The surface covered by the binder lay mainly across two helices of the target and the edge of its N-terminal strand, combining exposed hydrophobic side chains with a largely acidic rim. The target was a RelE/ParE family toxin of a type II toxin-antitoxin system from Bacteroidales, and the binder was a 124-residue nanobody. All structures and binding effects described here were predicted by computation, and none was measured.

Target sequence: MREVLISSSVSNKIDDLKDYLIFELKLSEEAAMRRIDRISDFLTSLHVSVDYPLCRFRKWRLLGYRCAVFEKRWVFAYELFEDGIIVKDMFHVSLLVE

Starting nanobody sequence: QVQLVESGGGLVQAGDSLRLACAASGITISSYSMGWFRQAPGKEREYIARINGKGGIKYYADSVKGRYTISRDNAKNTAYLQMNSLKPEDTANYYCAASSTDLFYTRESEYDYWGQGTQVTVSS

Folding the sequences together gives this model.
């Protein structure tokens, strides 16, 4: 089982997403936490999963990043590092226009 | 009653290592996210590391990345912070904290339980 780390960018974006769900979409804290918990479950699956393909976005593909897609909505760009992975960034799929 | 008790702090020289422990009672830490914070004199409390309850996903602040390692031993109900290559700027009170939410927050307000702290002093 390999270690999964997240970057400060991912951590901050998840914080921003929780705020968005509560304050813009008016979800209860409970409902927002359930959405975020599903993201945690998805990232946890990367401990044991077969790696996702290299990202289609040319910049990230050339860096060797892999793109894990969650619920056809979020993309997590990650790279392999010493028997582990580090999730470098996350983006909403609407922001990945190519 | 939930209790978190930090231990392992002390006075060390720059370049030394220390291992902090956070022994928990009243909760089962495998169901909680465990975080470490520190507060240097005259500064705001800084979030430095987290291990989430589900999946053991880890986070480190840039100031400690590569030098500190967070871990837990569920059988001992204890979280650990291994601190290597210590610098005088690491001098602070170190606090462990637990959150019942398995989220990746850096905010103090998201942590339900706090230890009383253990002092780490790094001399040059």
């Amino acid at each position: 089982m390999r270690e999964v780390l997240i970057s400060s960018s991912v951590s901050n974006k998840i914080d921003d997403l929780k705020d968005y769900l509560i304050f813009e979409l008016k979800l209860s804290e409970e409902a927002a936490m359930r959405r975020i918990d599903r993201i945690s479950d998805f990232l946890t699956s990367l401990h044991v999963s077969v790696d996702y393909p290299l990202c289609r976005f040319r910049k990230w593909r050339l860096l060797g990043y892999r793109c894990a897609v969650f619920e056809k909505r979020w993309v997590f760009a990650y790279e392999l590092f010493e028997d582990g992975i580090i999730v470098k960034d996350m983006f909403h799929v609407s922001l990945l226009v190519e | 009653q939930v209790q978190l008790v930090e231990s392992g702090g002390g006075l060390v020289q720059a370049g030394d290592s220390l291992r902090l422990a956070c022994a928990a009672s009243g909760i089962t830490i495998s169901s909680y996210s465990m975080g470490w914070f520190r507060q240097a004199p005259g500064k705001e409390r800084e979030y430095i590391a987290r291990i989430n309850g589900k999946g053991g996903i880890k986070y480190y602040a840039d100031s400690v990345k590569g030098r500190y390692t967070i871990s837990r031993d569920n059988a001992k109900n204890t979280a650990y912070l291994q601190m290597n290559s210590l610098k005088p700027e690491d001098t602070a009170n170190y606090y462990c904290a637990a959150s019942s939410t398995d989220l990746f927050y850096t905010r103090e307000s998201e942590y339900d339980y706090w230890g009383q702290g253990t002092q780490v002093t790094v001399s040059s």

Residues are numbered sequentially along each chain, without an antibody numbering scheme. Initially, the binder's CDR2 ran along the target strand around Val4 and Ile6, while CDR3 lay across the helices bearing Asp15 and Met33. Each variant was built on the current lead, the best design up to that point, and compared with it. Replaced residues always belong to the binder, and the partners they touched to the target.

The first variant carried E110S, at a CDR3 glutamate that formed a salt bridge with the target's Lys18. The replacement was predicted to make the nanobody a looser binder, and the starting design was kept. No reliable pose emerged. Serine is short and uncharged, so loss of the pairing with Lys18 was a plausible cause.

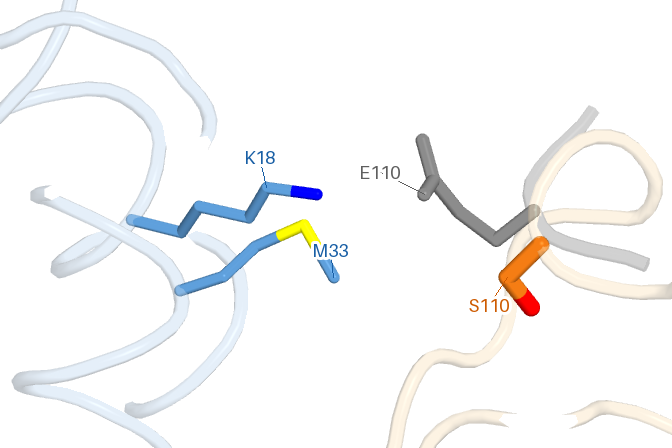
E110S beside target Lys18 and Met33, with the old side chain in gray, the new one in orange and target residues in blue. The close-ups each come from a single predicted structure, whose polar contacts are dashed; the text goes by what most predictions agree on, which may be fewer bonds.

N52R+I57E altered CDR2, where Asn52 grazed Ser40 and Ile57 packed against Val4, Ile6, Leu43 and Thr44. The computed effect on binding was strongly unfavorable, and the pair was discarded. The variant could not be placed with confidence. Burying a carboxylate in a hydrophobic patch was probably costly, although the bulky arginine may also have contributed.

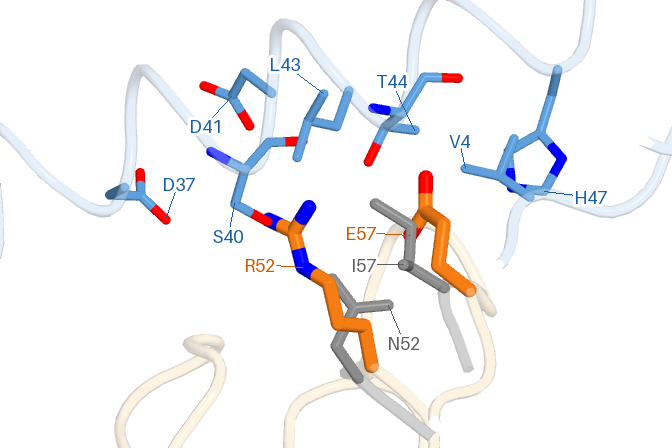
N52R+I57E, laid onto the earlier design's pose, near target Val4, Ser40, Leu43 and Thr44.

T101S removed a methyl group from a CDR3 threonine that rested on Met33. Predicted affinity was maintained, and the current lead stayed in place. Ser101 had no persistent partner, suggesting that the contact with Met33 contributed little.

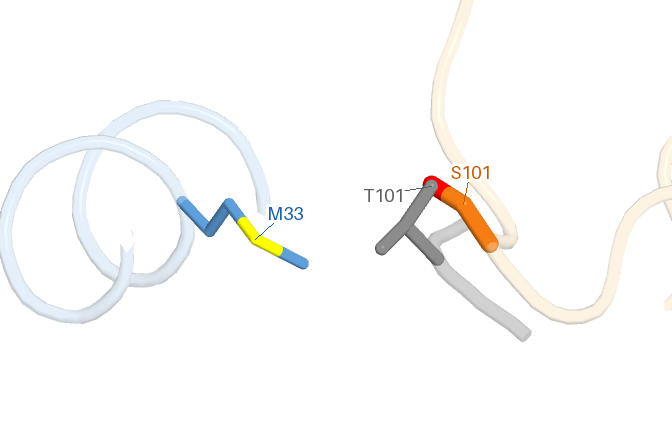
T101S beside target Met33.

L103S+T106S shortened two CDR3 side chains: Leu103 packed against Lys18, Met33 and Ile36, and Thr106 hydrogen-bonded to Asp15. In the model the pair made a tighter binder, which became the current lead. Ser106 kept the bond to Asp15, but Ser103 made no lasting contact. The binder's Tyr105 also lost its hydrogen bond to Lys18, and its Lys65 approached the target's like-charged Lys88. These contacts did not explain the gain, and neither replacement could be credited alone.

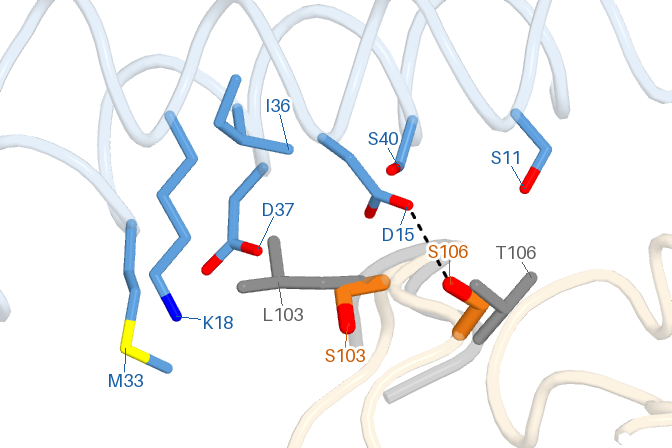
L103S+T106S with target Asp15, Lys18, Met33 and Ile36.

I57Y+S103H introduced rings at Ile57, then packed against Val4, Leu43 and Thr44, and at Ser103, which lacked a stable partner. The predicted effect was highly unfavorable for binding, and the variant was set aside. No dependable pose was obtained. Tyrosine may have been too large for the space between strand and helix, but the histidine could not be excluded as a cause.

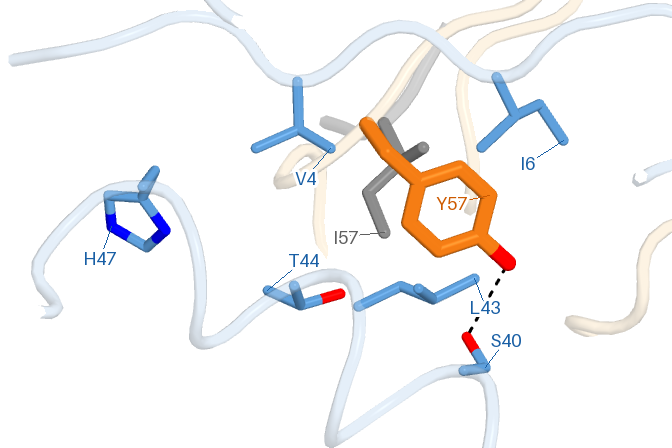
I57Y near target Val4, Ile6, Leu43 and Thr44.

Y105L replaced a CDR3 tyrosine that lay against Lys18. Computed affinity stayed about level, so the current lead was retained. Leu105 contacted Ile14, Asp15, Lys18 and Met33, and the backbone of the binder's Asp102 bonded to Ser40. However, the neighboring Phe104 lost its packing on the target's Ile14, so the new contacts may have been largely an exchange.

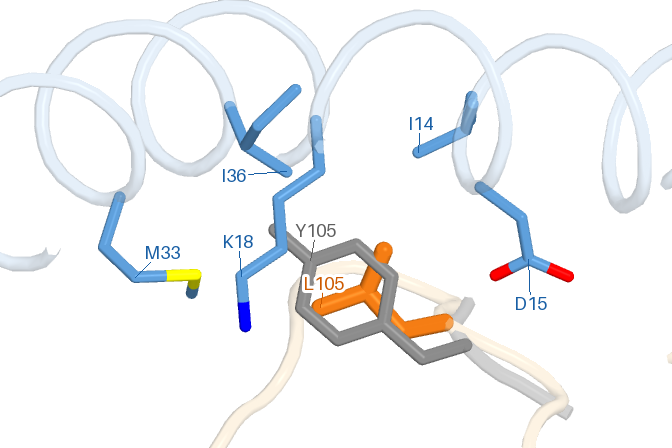
Y105L among target Ile14, Asp15, Lys18, Met33 and Ile36.

T101S was then applied to the current lead, in which Thr101 still packed on Met33. The modelled binder was neither tighter nor looser, and threonine was kept. Ser101 only brushed Met33, while the binder's Asp102 gained a backbone hydrogen bond to Ser40. Again the methyl group appeared dispensable.

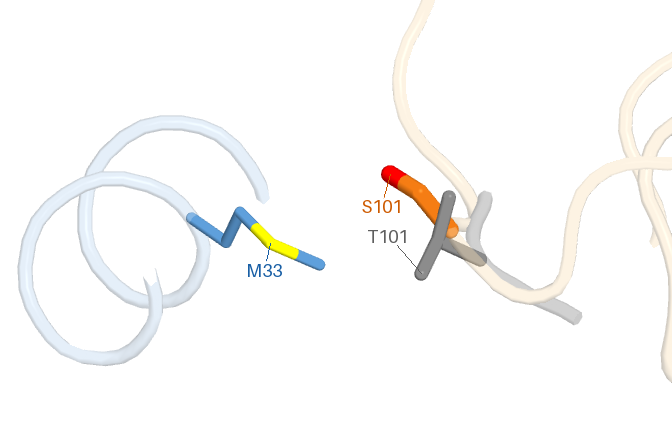
T101S and target Met33.

I57L+Y105F changed the isoleucine lying on Val4, Leu43 and Thr44 and the tyrosine lying on Lys18. The predicted effect on binding was neutral, and neither replacement was adopted. Leu57 packed against Val4, Ile6 and Leu43, and Phe105 against Ile14, Asp15, Lys18, Met33 and Ile36. The binder gained hydrogen bonds to the target's Val4, Asp37 and Thr44, but lost one to His47, along with the contact between its Phe104 and Ile14. Gains and losses seemed to balance.

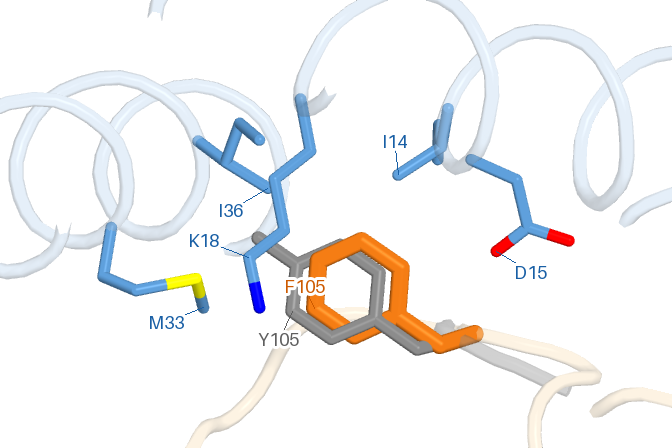
Y105F among target Ile14, Asp15, Lys18, Met33 and Ile36.

F104L replaced a CDR3 phenylalanine that packed against Ile6, Ile14 and Ser40 and made a backbone hydrogen bond to Ser11. Predicted affinity increased, and this variant became the current lead. Leu104 retained only Ile14 and Ser40, and the binder's Ile57 left Thr44. In return, the binder's Asn52 bonded to Ser40, Ser106 bonded to Ser11, and Arg107 packed on Asp15. The smaller side chain may have let the surrounding residues settle more closely against the helices.

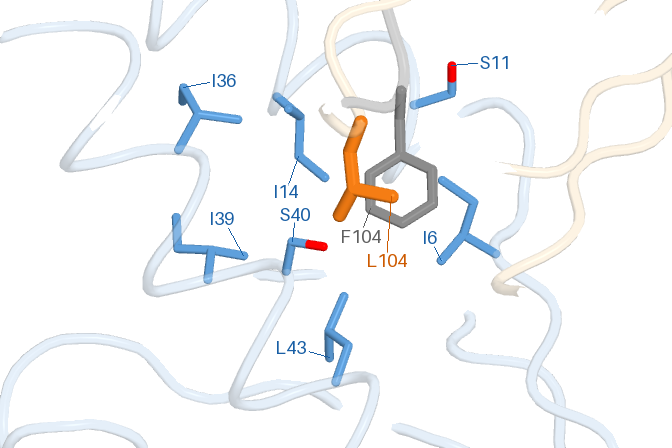
F104L near target Ile6, Ser11, Ile14 and Ser40.

Y105R+S106T involved Tyr105, now packed on Asp15 and Lys18 and hydrogen-bonded to Asp19, and Ser106, which bonded to Ser11 and Asp15. The pair was predicted to give a much looser binder and was dropped. Arg105 kept the packing but brought a positive charge close to Lys18. Thr106 held Ser11 but no longer bonded to Asp15, and the binder's Tyr59 lost contact with Ser11. Both repulsion and the lost bonding could have contributed.

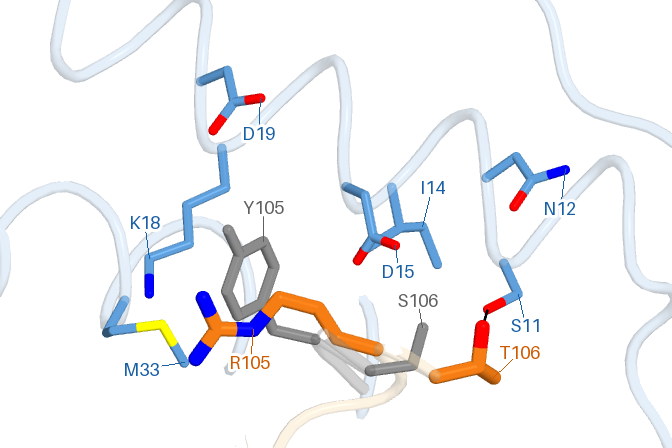
Y105R+S106T with target Ser11, Asp15, Lys18 and Asp19.

Y105L was next made beside Leu104, removing the tyrosine that contacted Asp15, Lys18 and Asp19. The computed effect was favorable for binding, and the variant took over as the current lead. Leu105 gave up the hydrogen bond to Asp19 and packed against Ile14, Lys18, Met33 and Ile36, a largely nonpolar surface suited to an aliphatic side chain. This time position 104 kept its hold on Ile14, which may explain why a replacement that had been neutral beside phenylalanine now helped.

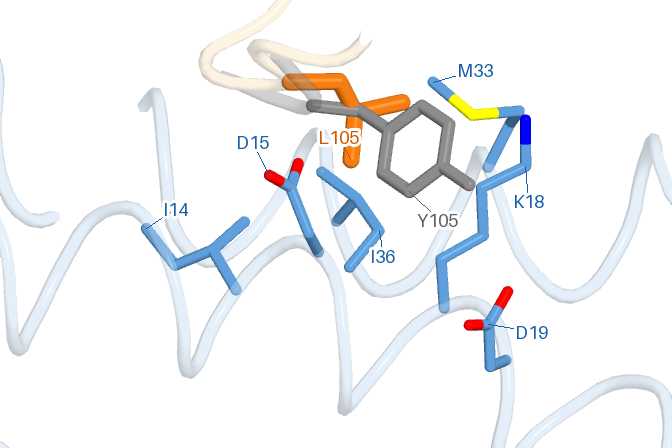
Y105L with target Ile14, Lys18, Asp19, Met33 and Ile36.

S103G removed a side chain that made only glancing contact with Met33. Modelled affinity was essentially unchanged, and serine was retained. Gly103 had no consistent partner, and the binder's Ser106 lost its bond to Ser11. The serine side chain at 103 apparently added little.

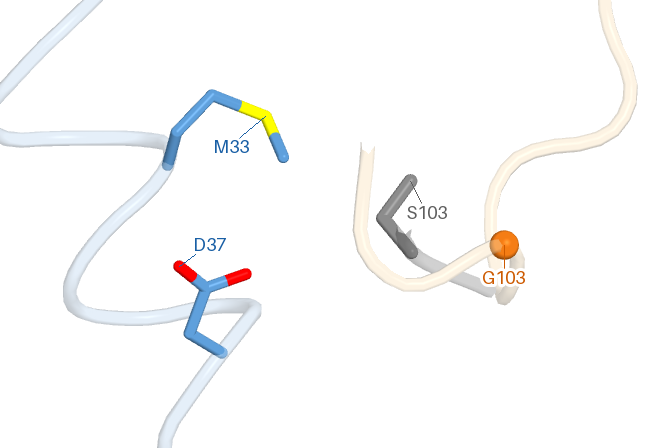
S103G near target Met33 and Asp37.

R107L replaced a CDR3 arginine that packed on Asp15 and formed salt bridges with Asp16 and Asp19. The prediction was for a looser binder, and the replacement was not kept. Leu107 preserved the packing but neither salt bridge, suggesting that this acidic stretch of helix called for a positive charge.

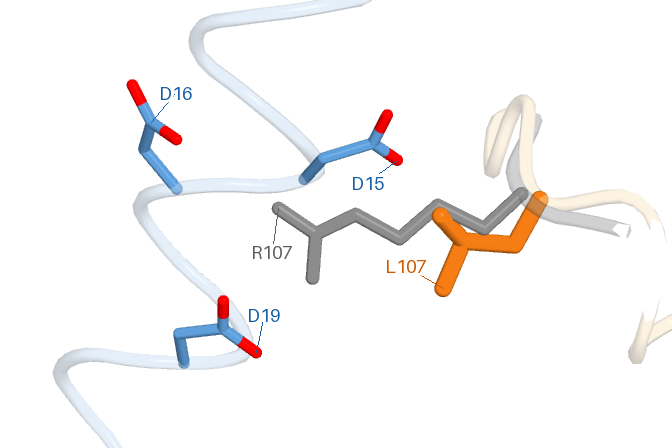
R107L facing target Asp15, Asp16 and Asp19.

R107K placed a different basic residue at the same arginine, with its contacts to Asp15, Asp16 and Asp19. The predicted effect on binding was unfavorable, so arginine remained. Lys107 kept Asp15 and Asp19 but lost Asp16, and the binder's Thr101 slipped off Met33. Charge alone seemed insufficient, probably because a broad guanidinium group spans neighboring carboxylates better than an amine does.

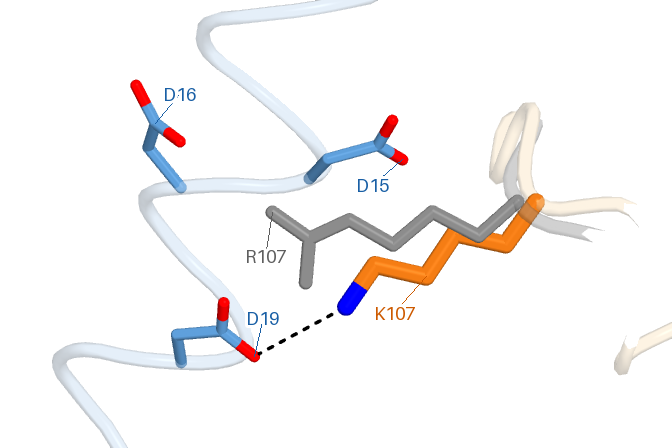
R107K facing target Asp15, Asp16 and Asp19.

G56N+K58I returned to CDR2. Gly56 lightly touched Val4 and His47, while Lys58 packed on Glu3 and Leu5, formed a salt bridge with Glu3, and paired its backbone with Val4 and Ile6. Computed affinity decreased, and the current lead stood. Asn56 contacted Met1 and hydrogen-bonded to Val4 and His47, and Ile58 kept the packing and backbone pairing without the salt bridge. The binder also lost the links from its Lys54 to Asp41, Gly55 to His47 and Tyr60 to Leu5. The missing charge pairs may have outweighed the new bonds, though the two replacements were not separated.

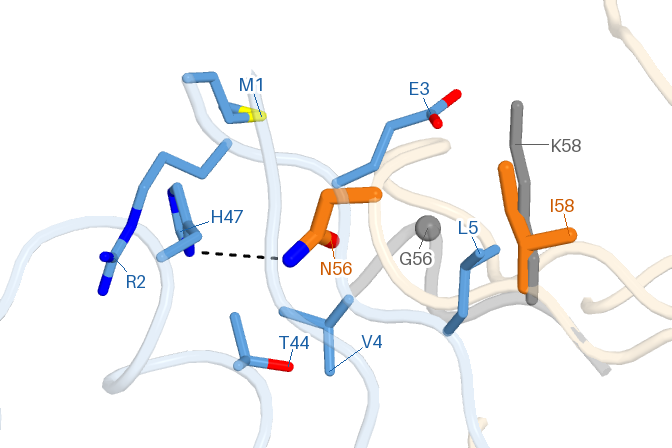
G56N+K58I along target Met1, Glu3, Val4, Leu5 and His47.

S106R enlarged the serine that hydrogen-bonded to Ser11 and, through both side chain and backbone, to Asp15. It was predicted to make a far looser binder and was rejected. Arg106 packed on Ser11, bonded to Asn12 and formed a salt bridge with Asp15, but the original hydrogen bonds disappeared, as did the bridge from the binder's Arg107 to Asp16. A long side chain probably disturbed the close fit of the loop, despite its complementary charge.

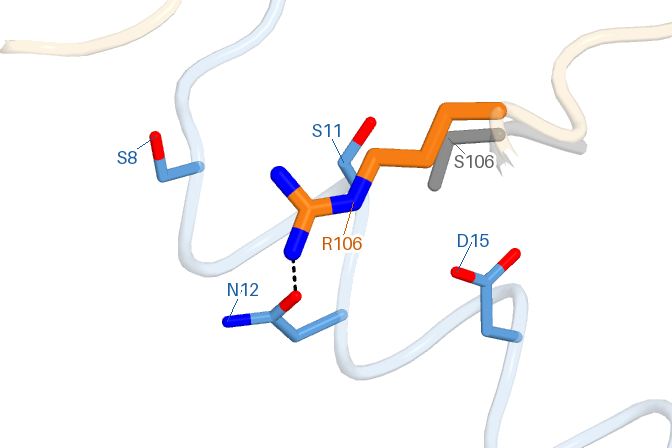
S106R with target Ser8, Ser11, Asn12 and Asp15.

S106D put an acidic residue in place of the same serine, bonded to Ser11 and Asp15. The modelled effect was strongly unfavorable for binding, and serine was kept. Asp106 still bonded to Ser11 but set its negative charge beside Asp15, and the binder's Arg107 again lost Asp16. Repulsion had likely displaced a useful hydrogen bond. The results with both charges pointed to a need for a small, neutral hydrogen-bond donor.

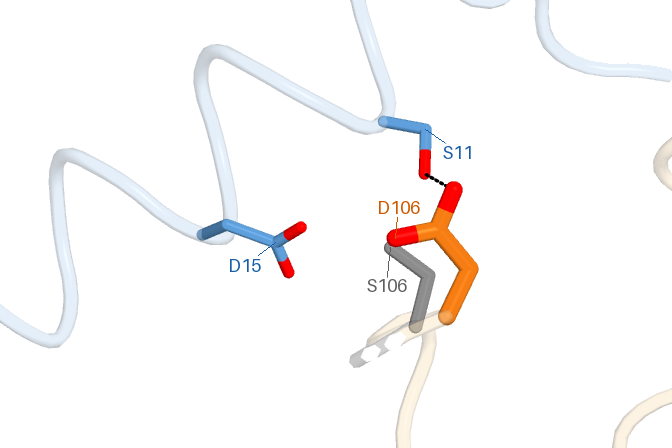
S106D beside target Ser11 and Asp15.

L104H replaced the leucine packed against Ile14 and Ser40. Predicted affinity fell, leaving the current lead unchanged. Like the earlier phenylalanine, His104 also reached Ile6 and made a backbone bond to Ser11, while the binder's Ser106 lost Ser11 and its Arg107 lost Asp16. Both rings thus made more contacts than leucine yet fared worse, suggesting that they hindered neighboring residues. The polarity of histidine may have been a further cost.

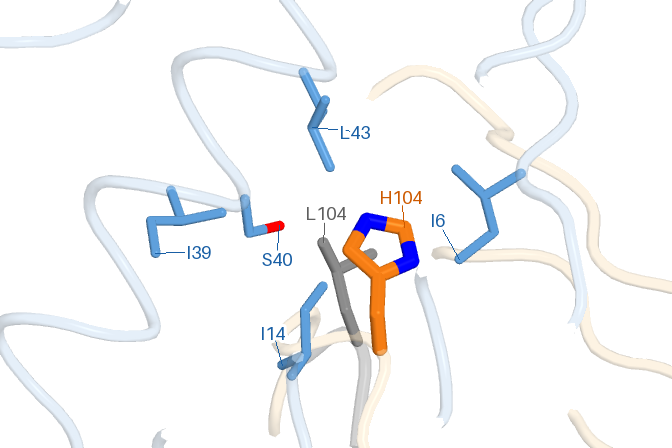
L104H near target Ile6, Ile14, Ser40 and Leu43.

The best design overall carried L103S+F104L+Y105L+T106S, all within CDR3. It was predicted to bind far better than the starting nanobody, although its modelled interface was only moderately confident.

Final nanobody sequence: QVQLVESGGGLVQAGDSLRLACAASGITISSYSMGWFRQAPGKEREYIARINGKGGIKYYADSVKGRYTISRDNAKNTAYLQMNSLKPEDTANYYCAASSTDSLLSRESEYDYWGQGTQVTVSS

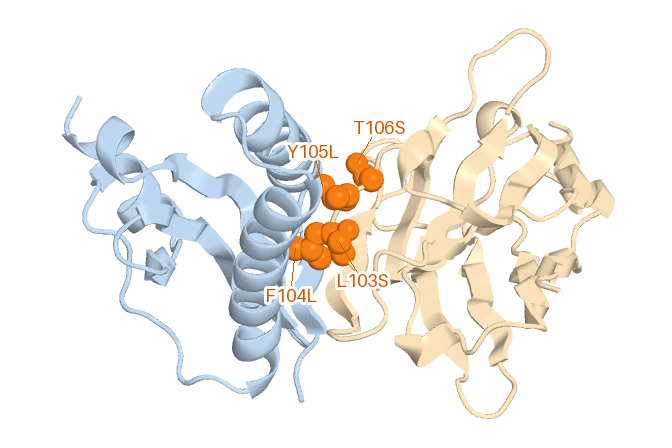
The final complex, with the target in pale blue, the binder in pale orange and side chains differing from the start as orange spheres.

Taken together, the predictions favored a binder with a compact aliphatic center and well-matched polar residues around it. Leucines at binder positions 104 and 105 covered the target's Ile14, Met33 and Ile36, with the benefit at 105 appearing only once 104 was leucine. Beside them, the predictions favored a small hydroxyl at 106 for the target's Ser11 and Asp15, arginine at 107 for Asp16 and Asp19, and glutamate at 110 for Lys18. In CDR2, they supported keeping an aliphatic residue at 57 against the target's Val4 and Leu43, and lysine at 58 for Glu3 alongside the backbone pairing with the strand, although this evidence came from paired replacements. Positions 101 and 103 tolerated small side chains with little contact. The models argued against rings at 104, either charge at 106, and any replacement tested at 107 or 110, and less conclusively against a charged or bulky residue at 57 or a positive charge at 105.